A nanobody against a DUF5329 domain-containing protein, round by round

The starting design is a nanobody that sits on its target, a DUF5329 domain-containing protein, mainly through its third binding loop, CDR3. CDR1, CDR2 and two framework positions complete the contact. Both chains are numbered sequentially from the first residue shown.

Target sequence: MQKMILPALLLSVFTSAQAITPQADGEVQQLLSFVGKSQCTFIRSGSSYSAKEAQDHLSMKYGKAKDKISSSEDFINEVASKSYLTGKPYSVQCPKTSEQPAKNWLNTELKRLRGAQKS

Starting nanobody sequence: EVQLVESGGGLVQAGGSLRLSCAASGRTFSIDVMGWFRQAPGKERTFVARIRMSDGITYYADSVKGRFTISRDNAKNTVYLQMNSLKPEDTAIYYCAAETDDWRLPEDIYWGQGTQVTVSS

Structure prediction before any mutation:
């Protein structure tokens, strides 16, 4: 006999993420604030931008992408770290440090934000 | 702002050729890269080819390598897509795109209105 209980497997069939959650949106807003409050220079294709210019631009890109991503990791990987057409990575250079990929810099902050919540 | 106008679309038999043009106007000094995307009915827009306007370096989607050639005329702020050996699967609306490298502009990607390419067997 065996009717069964079709359990949790039905839950996972529709994991196509469509909209970002409020928690992930909050994390993205914290990352954008972190960009704008930094003392860093942001670099795209050899041109330098202030922290405020970077914050404004990435906020615009986020607004256009918001319905197509589902997490803070998606924001970092697909929106904030590279150009759309070429995929060229953005860079950041903070005082007294060497230039590094914006992807790495933002991922470090995301980890810090999440670790601070545990404390 | 930047405006992009495509032309050159149409109906062509399989194995034939078409040449698309995209003319940019407005604040064109900030354009870093221009390119072509296409959208078949019911599908997402997909990359076809791009060219960096400063030095002419090109990149192509695997599906079009060897058949399509992108080129530029910087004096006219225009790019061209020469499409040879066309197949029915190339049928789509072809969109021109321009990406700026200046984060001070309100947009970083500008799109044309599209031009239809139809390849019949």
């Amino acid at each position: 006999m065996q009717k069964m209980i079709l359990p949790a497997l039905l839950l996972s069939v529709f994991t196509s993420a469509q909209a970002i959650t409020p928690q992930a949106d909050g994390e993205v807003q914290q990352l954008l604030s972190f960009v704008g409050k930094s003392q860093c220079t942001f670099i795209r294709s050899g041109s330098s931008y202030s922290a405020k210019e970077a914050q404004d631009h990435l906020s615009m890109k986020y607004g256009k992408a918001k319905d197509k991503i589902s997490s803070s990791e998606d924001f970092i990987n697909e929106v904030a770290s590279k150009s759309y057409l070429t995929g060229k990575p953005y860079s950041v250079q903070c005082p007294k440090t060497s230039e590094q990929p914006a992807k790495n810099w933002l991922n470090t902050e995301l980890k810090r934000l999440r670790g601070a919540q545990k404390s | 702002e930047v405006q992009l106008v495509e032309s050159g679309g149409g109906l062509v038999q399989a194995g034939g050729s078409l040449r698309l043009s995209c003319a940019a106007s407005g604040r064109t000094f900030s354009i870093d890269v221009m390119g072509w995307f296409r959208q078949a009915p019911g599908k997402e827009r997909t990359f076809v080819a791009r060219i960096r306007m400063s030095d002419g370096i090109t990149y192509y989607a695997d599906s079009v390598k060897g058949r399509f050639t992108i080129s530029r005329d910087n004096a006219k702020n225009t790019v061209y897509l020469q499409m040879n050996s066309l197949k029915p699967e190339d049928t789509a609306i072809y969109y021109c795109a321009a990406e700026t490298d200046d984060w001070r502009l309100p947009e970083d990607i500008y799109w044309g209105q599209g031009t239809q390419v139809t390849v019949s067997s």

Nothing here was measured in a binding experiment: the structures and the effects of every change alike come from a structure prediction model.

In the starting model, the site on the target combines a positively charged group (Arg44, Lys61, Lys64, Lys88), acidic Glu53 and Asp56, and a loop running through Ser83, Tyr84, Leu85 and Thr86. The binder's Glu99 pairs with the target's Arg44 and hydrogen-bonds to the backbone of Tyr84 and Leu85. The binder's Trp103 lies against the target's Arg44, Tyr49, Ala54, His57 and Tyr90, while Arg104 pairs with Glu53 and Glu107 with Lys64. In CDR2, the binder's Arg50 reaches Leu85 and Thr86, and Arg52 sits near Lys88, a like charge. Val33, Phe37, Ile109 and Trp111 of the binder add contacts along the Tyr84 to Thr86 stretch. This design is the first parent.

Round 1 makes the substitution Glu99Leu in CDR3. It is expected to reduce affinity. In the parent, Glu99 forms a salt bridge with the target's Arg44, hydrogen-bonds to the backbone of Tyr84 and Leu85, and lies against Ser83. With Leu99 the model finds no binding arrangement it can trust. Leucine is greasy and uncharged, so it can replace neither the salt bridge nor the hydrogen bonds, which probably explains the loss. The parent is unchanged.

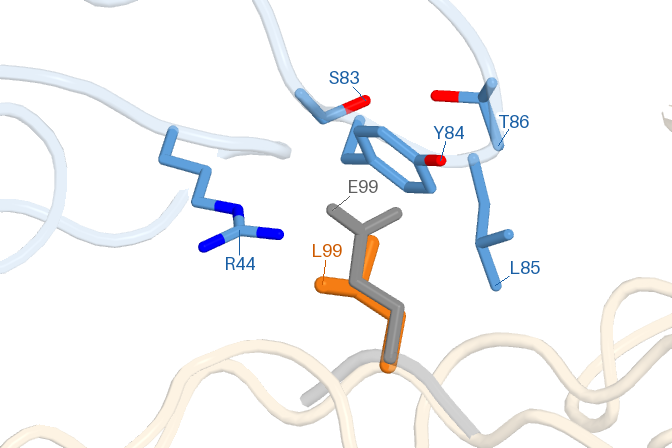
Glu99Leu, with the variant laid onto the parent's pose: old side chain gray, new one orange, and the target's Arg44, Ser83, Tyr84, Leu85 and Thr86 blue. Only one of the repeated predictions is pictured each time, with dashes for its possible hydrogen bonds; a bond that most other predictions lack is treated as absent in the text.

Round 2 makes the substitution Arg104Asn, also in CDR3. Predicted affinity falls. The parent's Arg104 pairs with the target's Glu53 and lies along Tyr49; with Asn104, no reliable placement emerges. Asparagine is shorter and carries no charge, so the likely cost is the salt bridge to Glu53. The parent stays as it was.

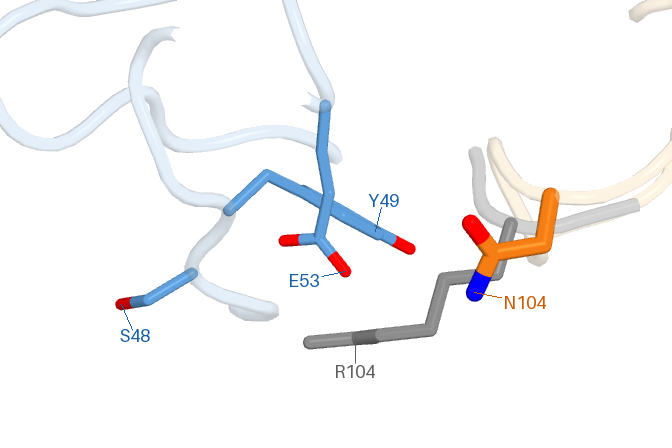
Arg104Asn beside the target's Ser48, Tyr49 and Glu53.

Round 3 makes the substitution Asp102Trp, near the middle of CDR3. Computed binding goes down. Asp102 has only a glancing contact with the target's Tyr49 in the parent, and Trp102 yields no dependable pose to compare. The listed contacts do not explain why so lightly placed a residue matters. The parent is kept.

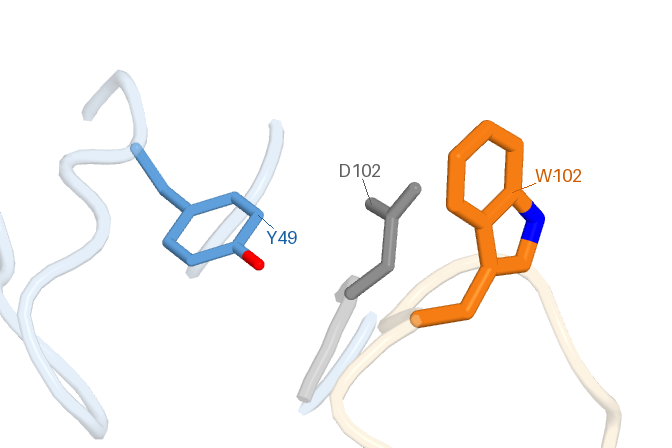
Asp102Trp near the target's Tyr49.

Round 4 makes the substitution Asp108Glu, toward the end of CDR3. The modelled interaction gets stronger. Asp108 reaches only the target's His57, by a hydrogen bond and by packing. Glu108 keeps both and adds salt bridges with Arg44 and Lys61, along with hydrogen bonds to Tyr90 and to the backbone of Tyr84. The acid is the same but the side chain is longer, which plausibly lets it reach the positive charges. Nearby, the binder's Glu99 exchanges packing on the target's Ser83 for a hydrogen bond. Glu108 is carried forward, and this design becomes the parent.

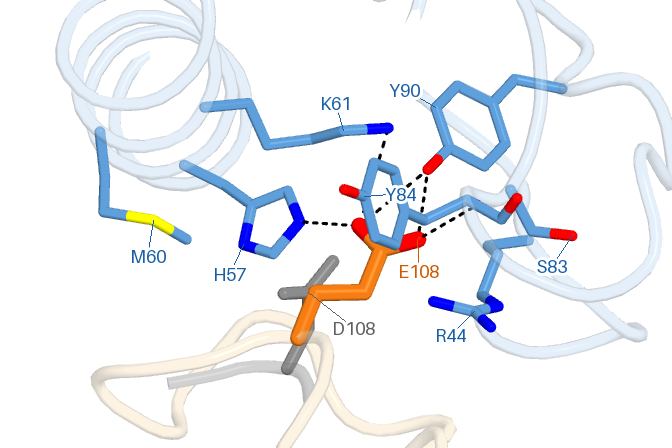
Asp108Glu among the target's Arg44, His57, Met60, Lys61, Ser83, Tyr84 and Tyr90.

Round 5 makes the substitution Asp101Gln in CDR3. It is expected to reduce affinity. In the parent, the backbone of Asp101 hydrogen-bonds to the target's Tyr49, and with Gln101 the model no longer commits to a pose. Glutamine has the same backbone, so the old contact does not account for the drop. The parent is unchanged.

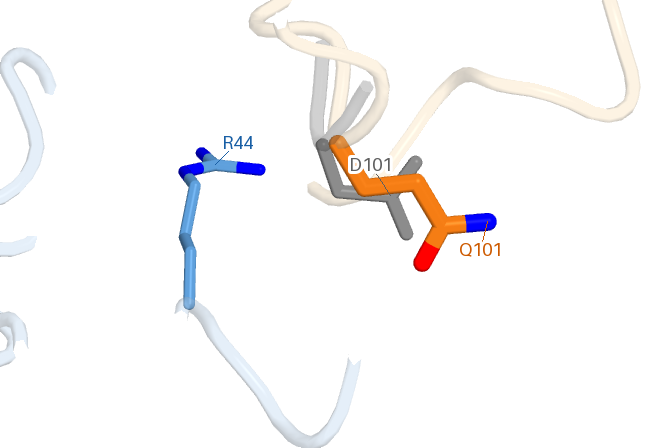
Asp101Gln near the target's Arg44.

Round 6 makes two substitutions together, Asp101Asn and Glu108Thr, both in CDR3. Predicted affinity falls sharply. The parent's residue 101 offers its backbone hydrogen bond to the target's Tyr49, while Glu108 holds Arg44 and Lys61 by charge and also touches His57, Tyr84 and Tyr90. No trustworthy pose remains for the pair. Threonine is short and uncharged, so losing the two salt bridges may contribute, but the changes came together and the share of each is unknown. The parent stays.

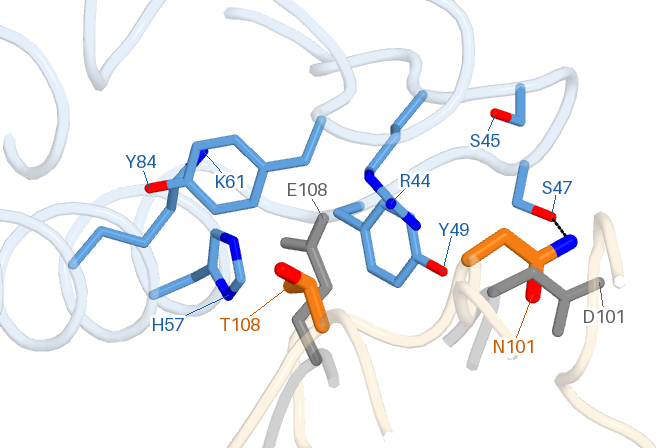
Asp101Asn and Glu108Thr, with the target's Arg44, Ser45, Ser47, Tyr49, His57, Lys61 and Tyr84.

Round 7 makes the substitution Arg104Lys in CDR3. The modelled interaction gets weaker. Arg104 pairs with the target's Glu53 and packs on Tyr49, as before; Lys104 gives no settled arrangement. Lysine keeps the positive charge, so charge alone seems not to be enough here. Taken with the asparagine result, this suggests that arginine's larger, flat-ended side chain matters too. The parent is kept.

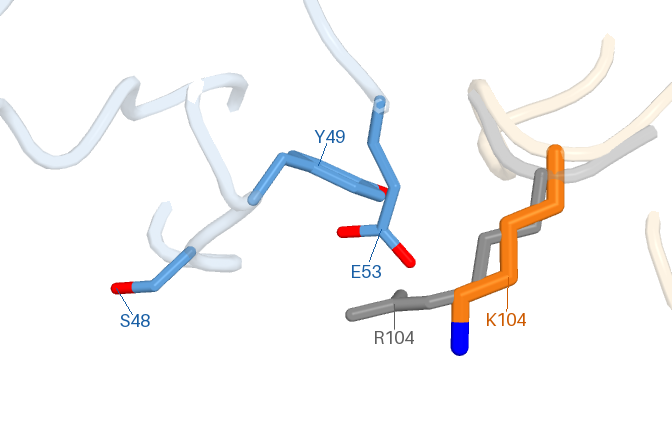
Arg104Lys beside the target's Ser48, Tyr49 and Glu53.

Round 8 makes the substitution Asp102Phe in CDR3. Computed binding drops a long way. The parent's Asp102 still only brushes the target's Tyr49, and Phe102 leaves the model without a confident placement. As with tryptophan, an aromatic ring replaces a small acid, and the contacts again give no direct reason for the damage. The parent does not change.

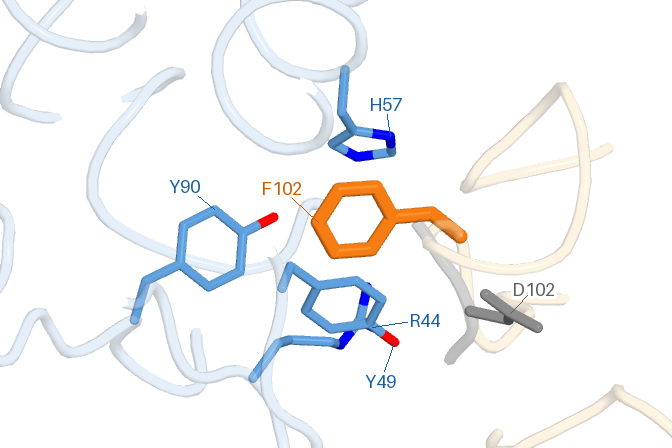
Asp102Phe, with the variant laid onto the parent's pose, near the target's Arg44, Tyr49, His57 and Tyr90.

Round 9 makes the substitution Asp102Gln at the same CDR3 position. A large loss of affinity is predicted. Glutamine is polar and not aromatic, yet it too leaves the binding pose unresolved. What tryptophan, phenylalanine and glutamine share is the absence of aspartate's negative charge, so that charge may matter, although the slight contact with the target's Tyr49 does not show how. The parent stands.

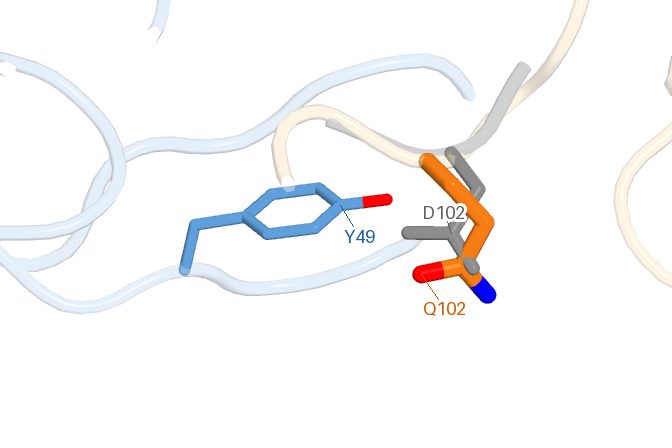
Asp102Gln near the target's Tyr49.

Round 10 makes two substitutions together, Arg50Tyr in CDR2 and Asp101Gln in CDR3. The pair is expected to enhance affinity. Arg50 packs on the target's Thr86; Tyr50 packs on Thr86 and Lys88. Gln101 now hydrogen-bonds to the target's Arg44 and His57 and lies against both and Tyr49, where Asp101 had only its backbone bond to Tyr49. The whole pose shifts. The binder's Asp32 gains a hydrogen bond to Tyr49, Arg52 packs on Ser45 and Tyr59 on Lys88, while Glu99 gives up its salt bridge with Arg44, Val33 its packing on Thr86, and Thr100 its backbone bond to Arg44. Asp101Gln alone weakened this same parent, so the gain depends on Arg50Tyr being present; whether Arg50Tyr would suffice by itself is untested. Both substitutions carry forward into the new parent.

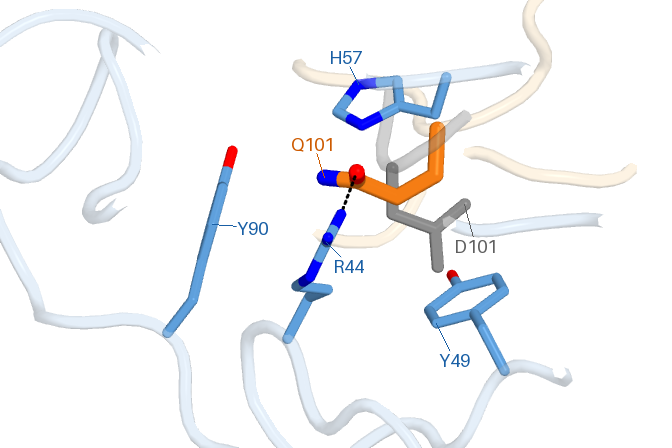
The Asp101Gln position of the double substitution, with the old binder laid onto the new pose, near the target's Arg44, Tyr49, His57 and Tyr90.

Round 11 makes the substitution Ile109Val at the end of CDR3. Predicted affinity hardly moves. Ile109 packs on the target's Tyr84 and Leu85; Val109 keeps Leu85 and loses Tyr84. Valine is slightly smaller but just as greasy, which fits so small an effect. The parent retains isoleucine.

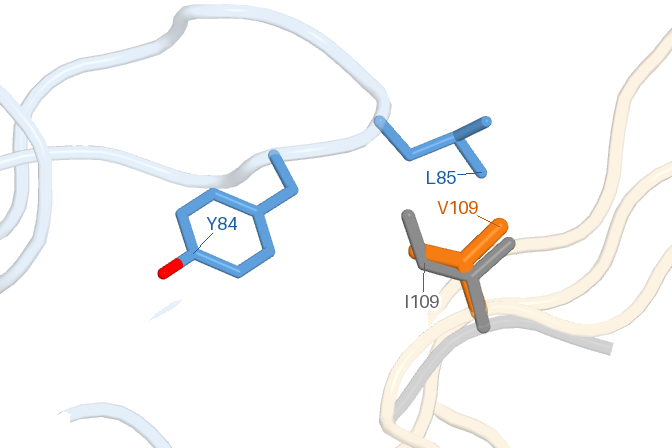
Ile109Val against the target's Tyr84 and Leu85.

Round 12 makes the substitution Leu105Asn in CDR3. Computed binding falls heavily. Leu105 has no steady contact with the target in the parent, and Asn105 produces no pose worth trusting. The contacts offer no explanation; a greasy residue has become a polar one, which may disturb the loop itself. The parent remains.

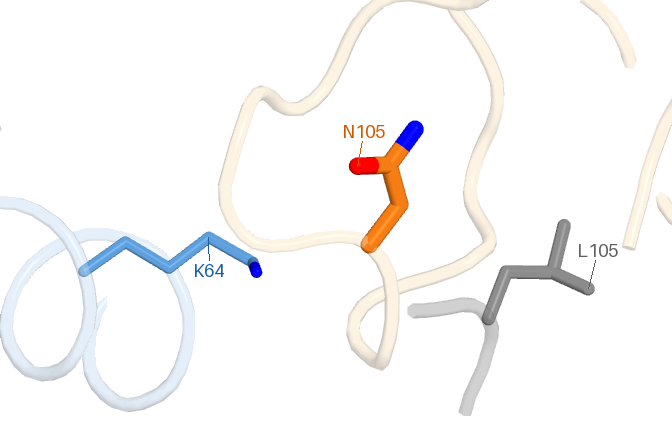
Leu105Asn, with the variant laid onto the parent's pose, near the target's Lys64.

Round 13 makes the substitution Glu99Lys in CDR3. The modelled interaction becomes much weaker. Even without its salt bridge, the parent's Glu99 hydrogen-bonds to the target's Ser83 and to the backbone of Tyr84 and Leu85. Lys99 leaves no clear arrangement. The negative charge is reversed, and like the leucine of round 1, lysine lacks the acidic group that probably makes this position work. The parent is unchanged.

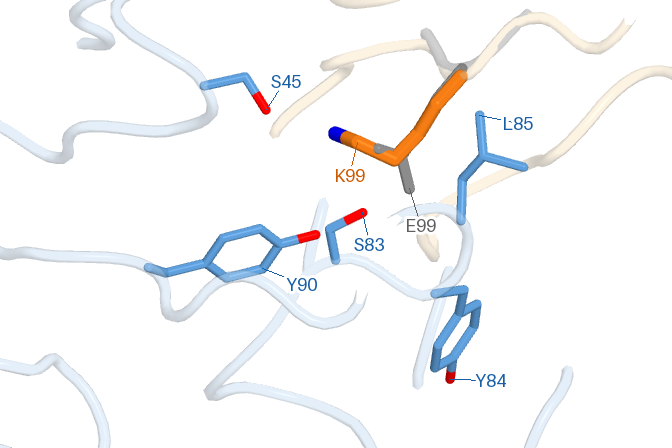
Glu99Lys, with the variant laid onto the parent's pose, near the target's Ser45, Ser83, Tyr84, Leu85 and Tyr90.

Round 14 makes the substitution Ser54Lys in CDR2. Affinity is predicted to stay about level. Ser54 just grazes the target's Ser45, Gly46 and Ser47, and Lys54 grazes Gly46 and Ser47. A residue at the edge, before and after, would be expected to count for little. The parent keeps serine.

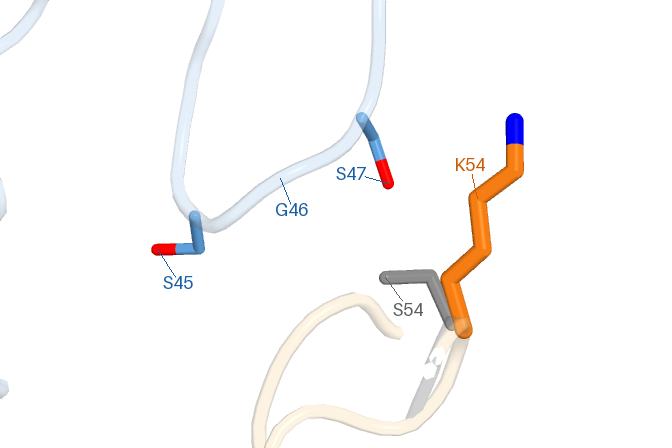
Ser54Lys near the target's Ser45, Gly46 and Ser47.

Round 15 makes the substitution Trp103Ala in CDR3. Predicted affinity rises. Since the shift in round 10, Trp103 has packed only on the target's Asp56. Ala103 packs on Tyr49 and Glu53, and its backbone hydrogen-bonds to Arg44. The pose shifts again: the binder's Asp32 moves its hydrogen bond from Tyr49 to Ser45, Arg52 bonds to the backbone of Ser45, and Gln101 trades His57 for a hydrogen bond to Tyr49. A small side chain may let the loop sit closer than a bulky ring does. Ala103 is carried forward in the new parent.

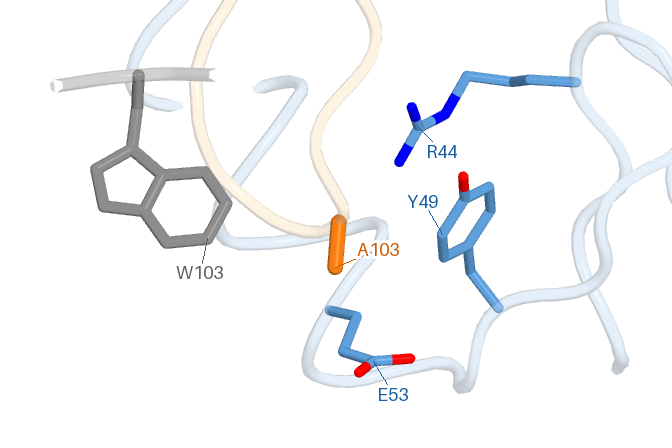
Trp103Ala, with the old binder laid onto the new pose, near the target's Arg44, Tyr49 and Glu53.

Round 16 makes the substitution Met53Leu in CDR2. It is expected to reduce affinity greatly. The binder's Met53 has no steady contact with the target, and with Leu53 the model loses its confident pose. Both residues are greasy and similar in size, so nothing in the contacts accounts for so large a fall. The parent stays.

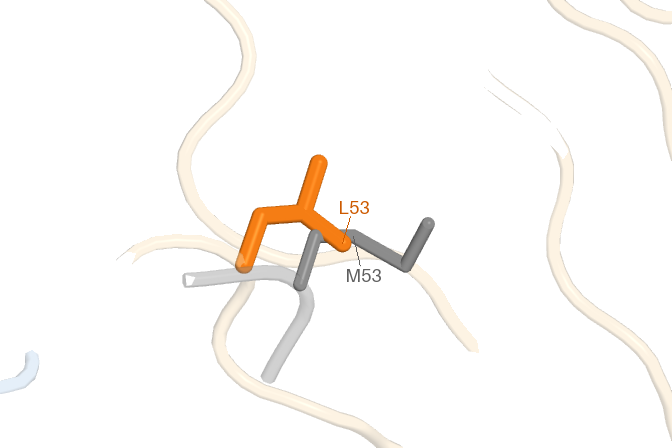
Met53Leu in CDR2, with no target residue close enough to be drawn.

Round 17 makes the substitution Ile57Ser in CDR2. Computed binding goes down. Neither the binder's Ile57 nor Ser57 steadily touches the target, so the contacts are silent on the cause. Swapping a greasy residue for a small polar one could affect how CDR2 holds its shape, but that is only a guess. The parent is kept.

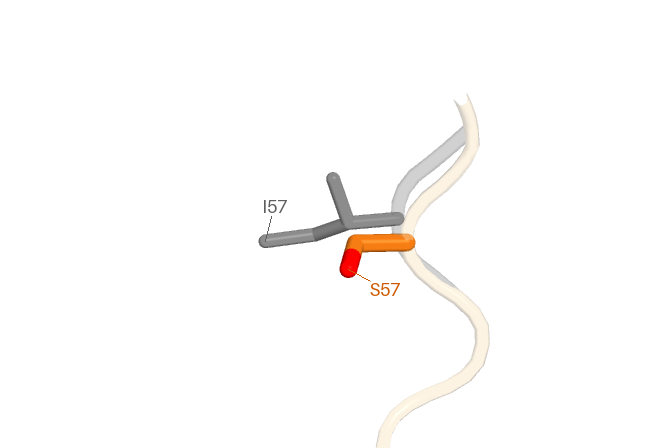
Ile57Ser in CDR2, with no target residue close enough to be drawn.

Round 18 makes the substitution Glu99Arg in CDR3. A large drop in affinity is predicted. Glu99 still hydrogen-bonds to the target's Ser83 and to the backbone of Tyr84 and Leu85, and packs on Leu85; Arg99 gives no credible pose. As with leucine and lysine, the acidic group is gone, the likeliest common cause. The parent remains.

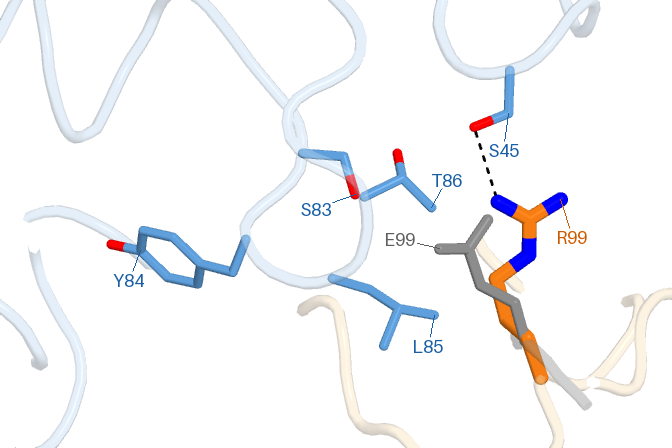
Glu99Arg near the target's Ser45, Ser83, Tyr84, Leu85 and Thr86.

The best design overall is therefore the one from round 15, carrying Arg50Tyr, Asp101Gln, Trp103Ala and Asp108Glu. Its predicted affinity is far above that of the starting design, and its modelled interface is confident.

Best nanobody sequence: EVQLVESGGGLVQAGGSLRLSCAASGRTFSIDVMGWFRQAPGKERTFVAYIRMSDGITYYADSVKGRFTISRDNAKNTVYLQMNSLKPEDTAIYYCAAETQDARLPEEIYWGQGTQVTVSS

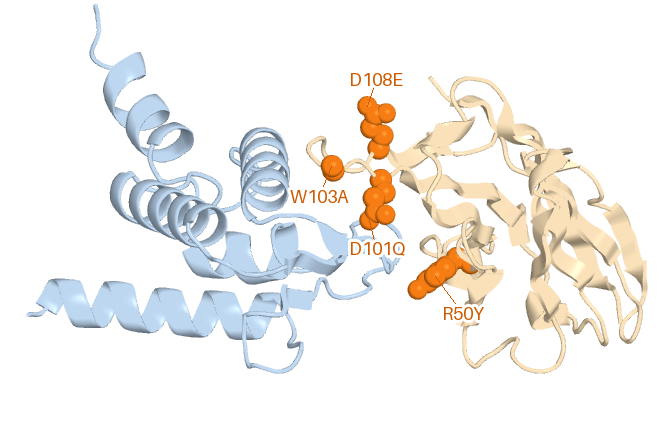
The whole final complex, with the target pale blue, the binder pale orange, and the side chains that differ from the start shown as orange spheres.

For this target, the predictions favor a binder whose CDR3 carries most of the interface. Position 99 wants glutamate, facing the target's Ser83, Tyr84 and Leu85; greasy and positively charged replacements both fail there. Position 104 wants arginine beside the acidic Glu53 and Asp56, since neither asparagine nor lysine serves. Position 102 favors aspartate over two aromatics and glutamine, though its contacts are too thin to say why.

Near the target's Lys61, His57 and Tyr90, an acid with reach is favored. Glutamate beat aspartate at 108, but in the final pose it is the neighboring Glu107 that makes these contacts, so the benefit first seen at 108 may now work differently. Tyrosine at 50 with glutamine at 101 is favored as a pair, and glutamine at 101 without that tyrosine is not. Small alanine at 103 is preferred to tryptophan once that pair is in place.

Greasy residues are best left at 105, where leucine packs on the target's Met60 in the final model, and at 57. Methionine at 53 is also best kept, for reasons the contacts do not reveal. Position 109 accepts isoleucine or valine against Leu85, and position 54 tolerates change. The main things to avoid are losing the acid at 99, losing the arginine at 104, and assuming that a CDR residue with little contact is free to change.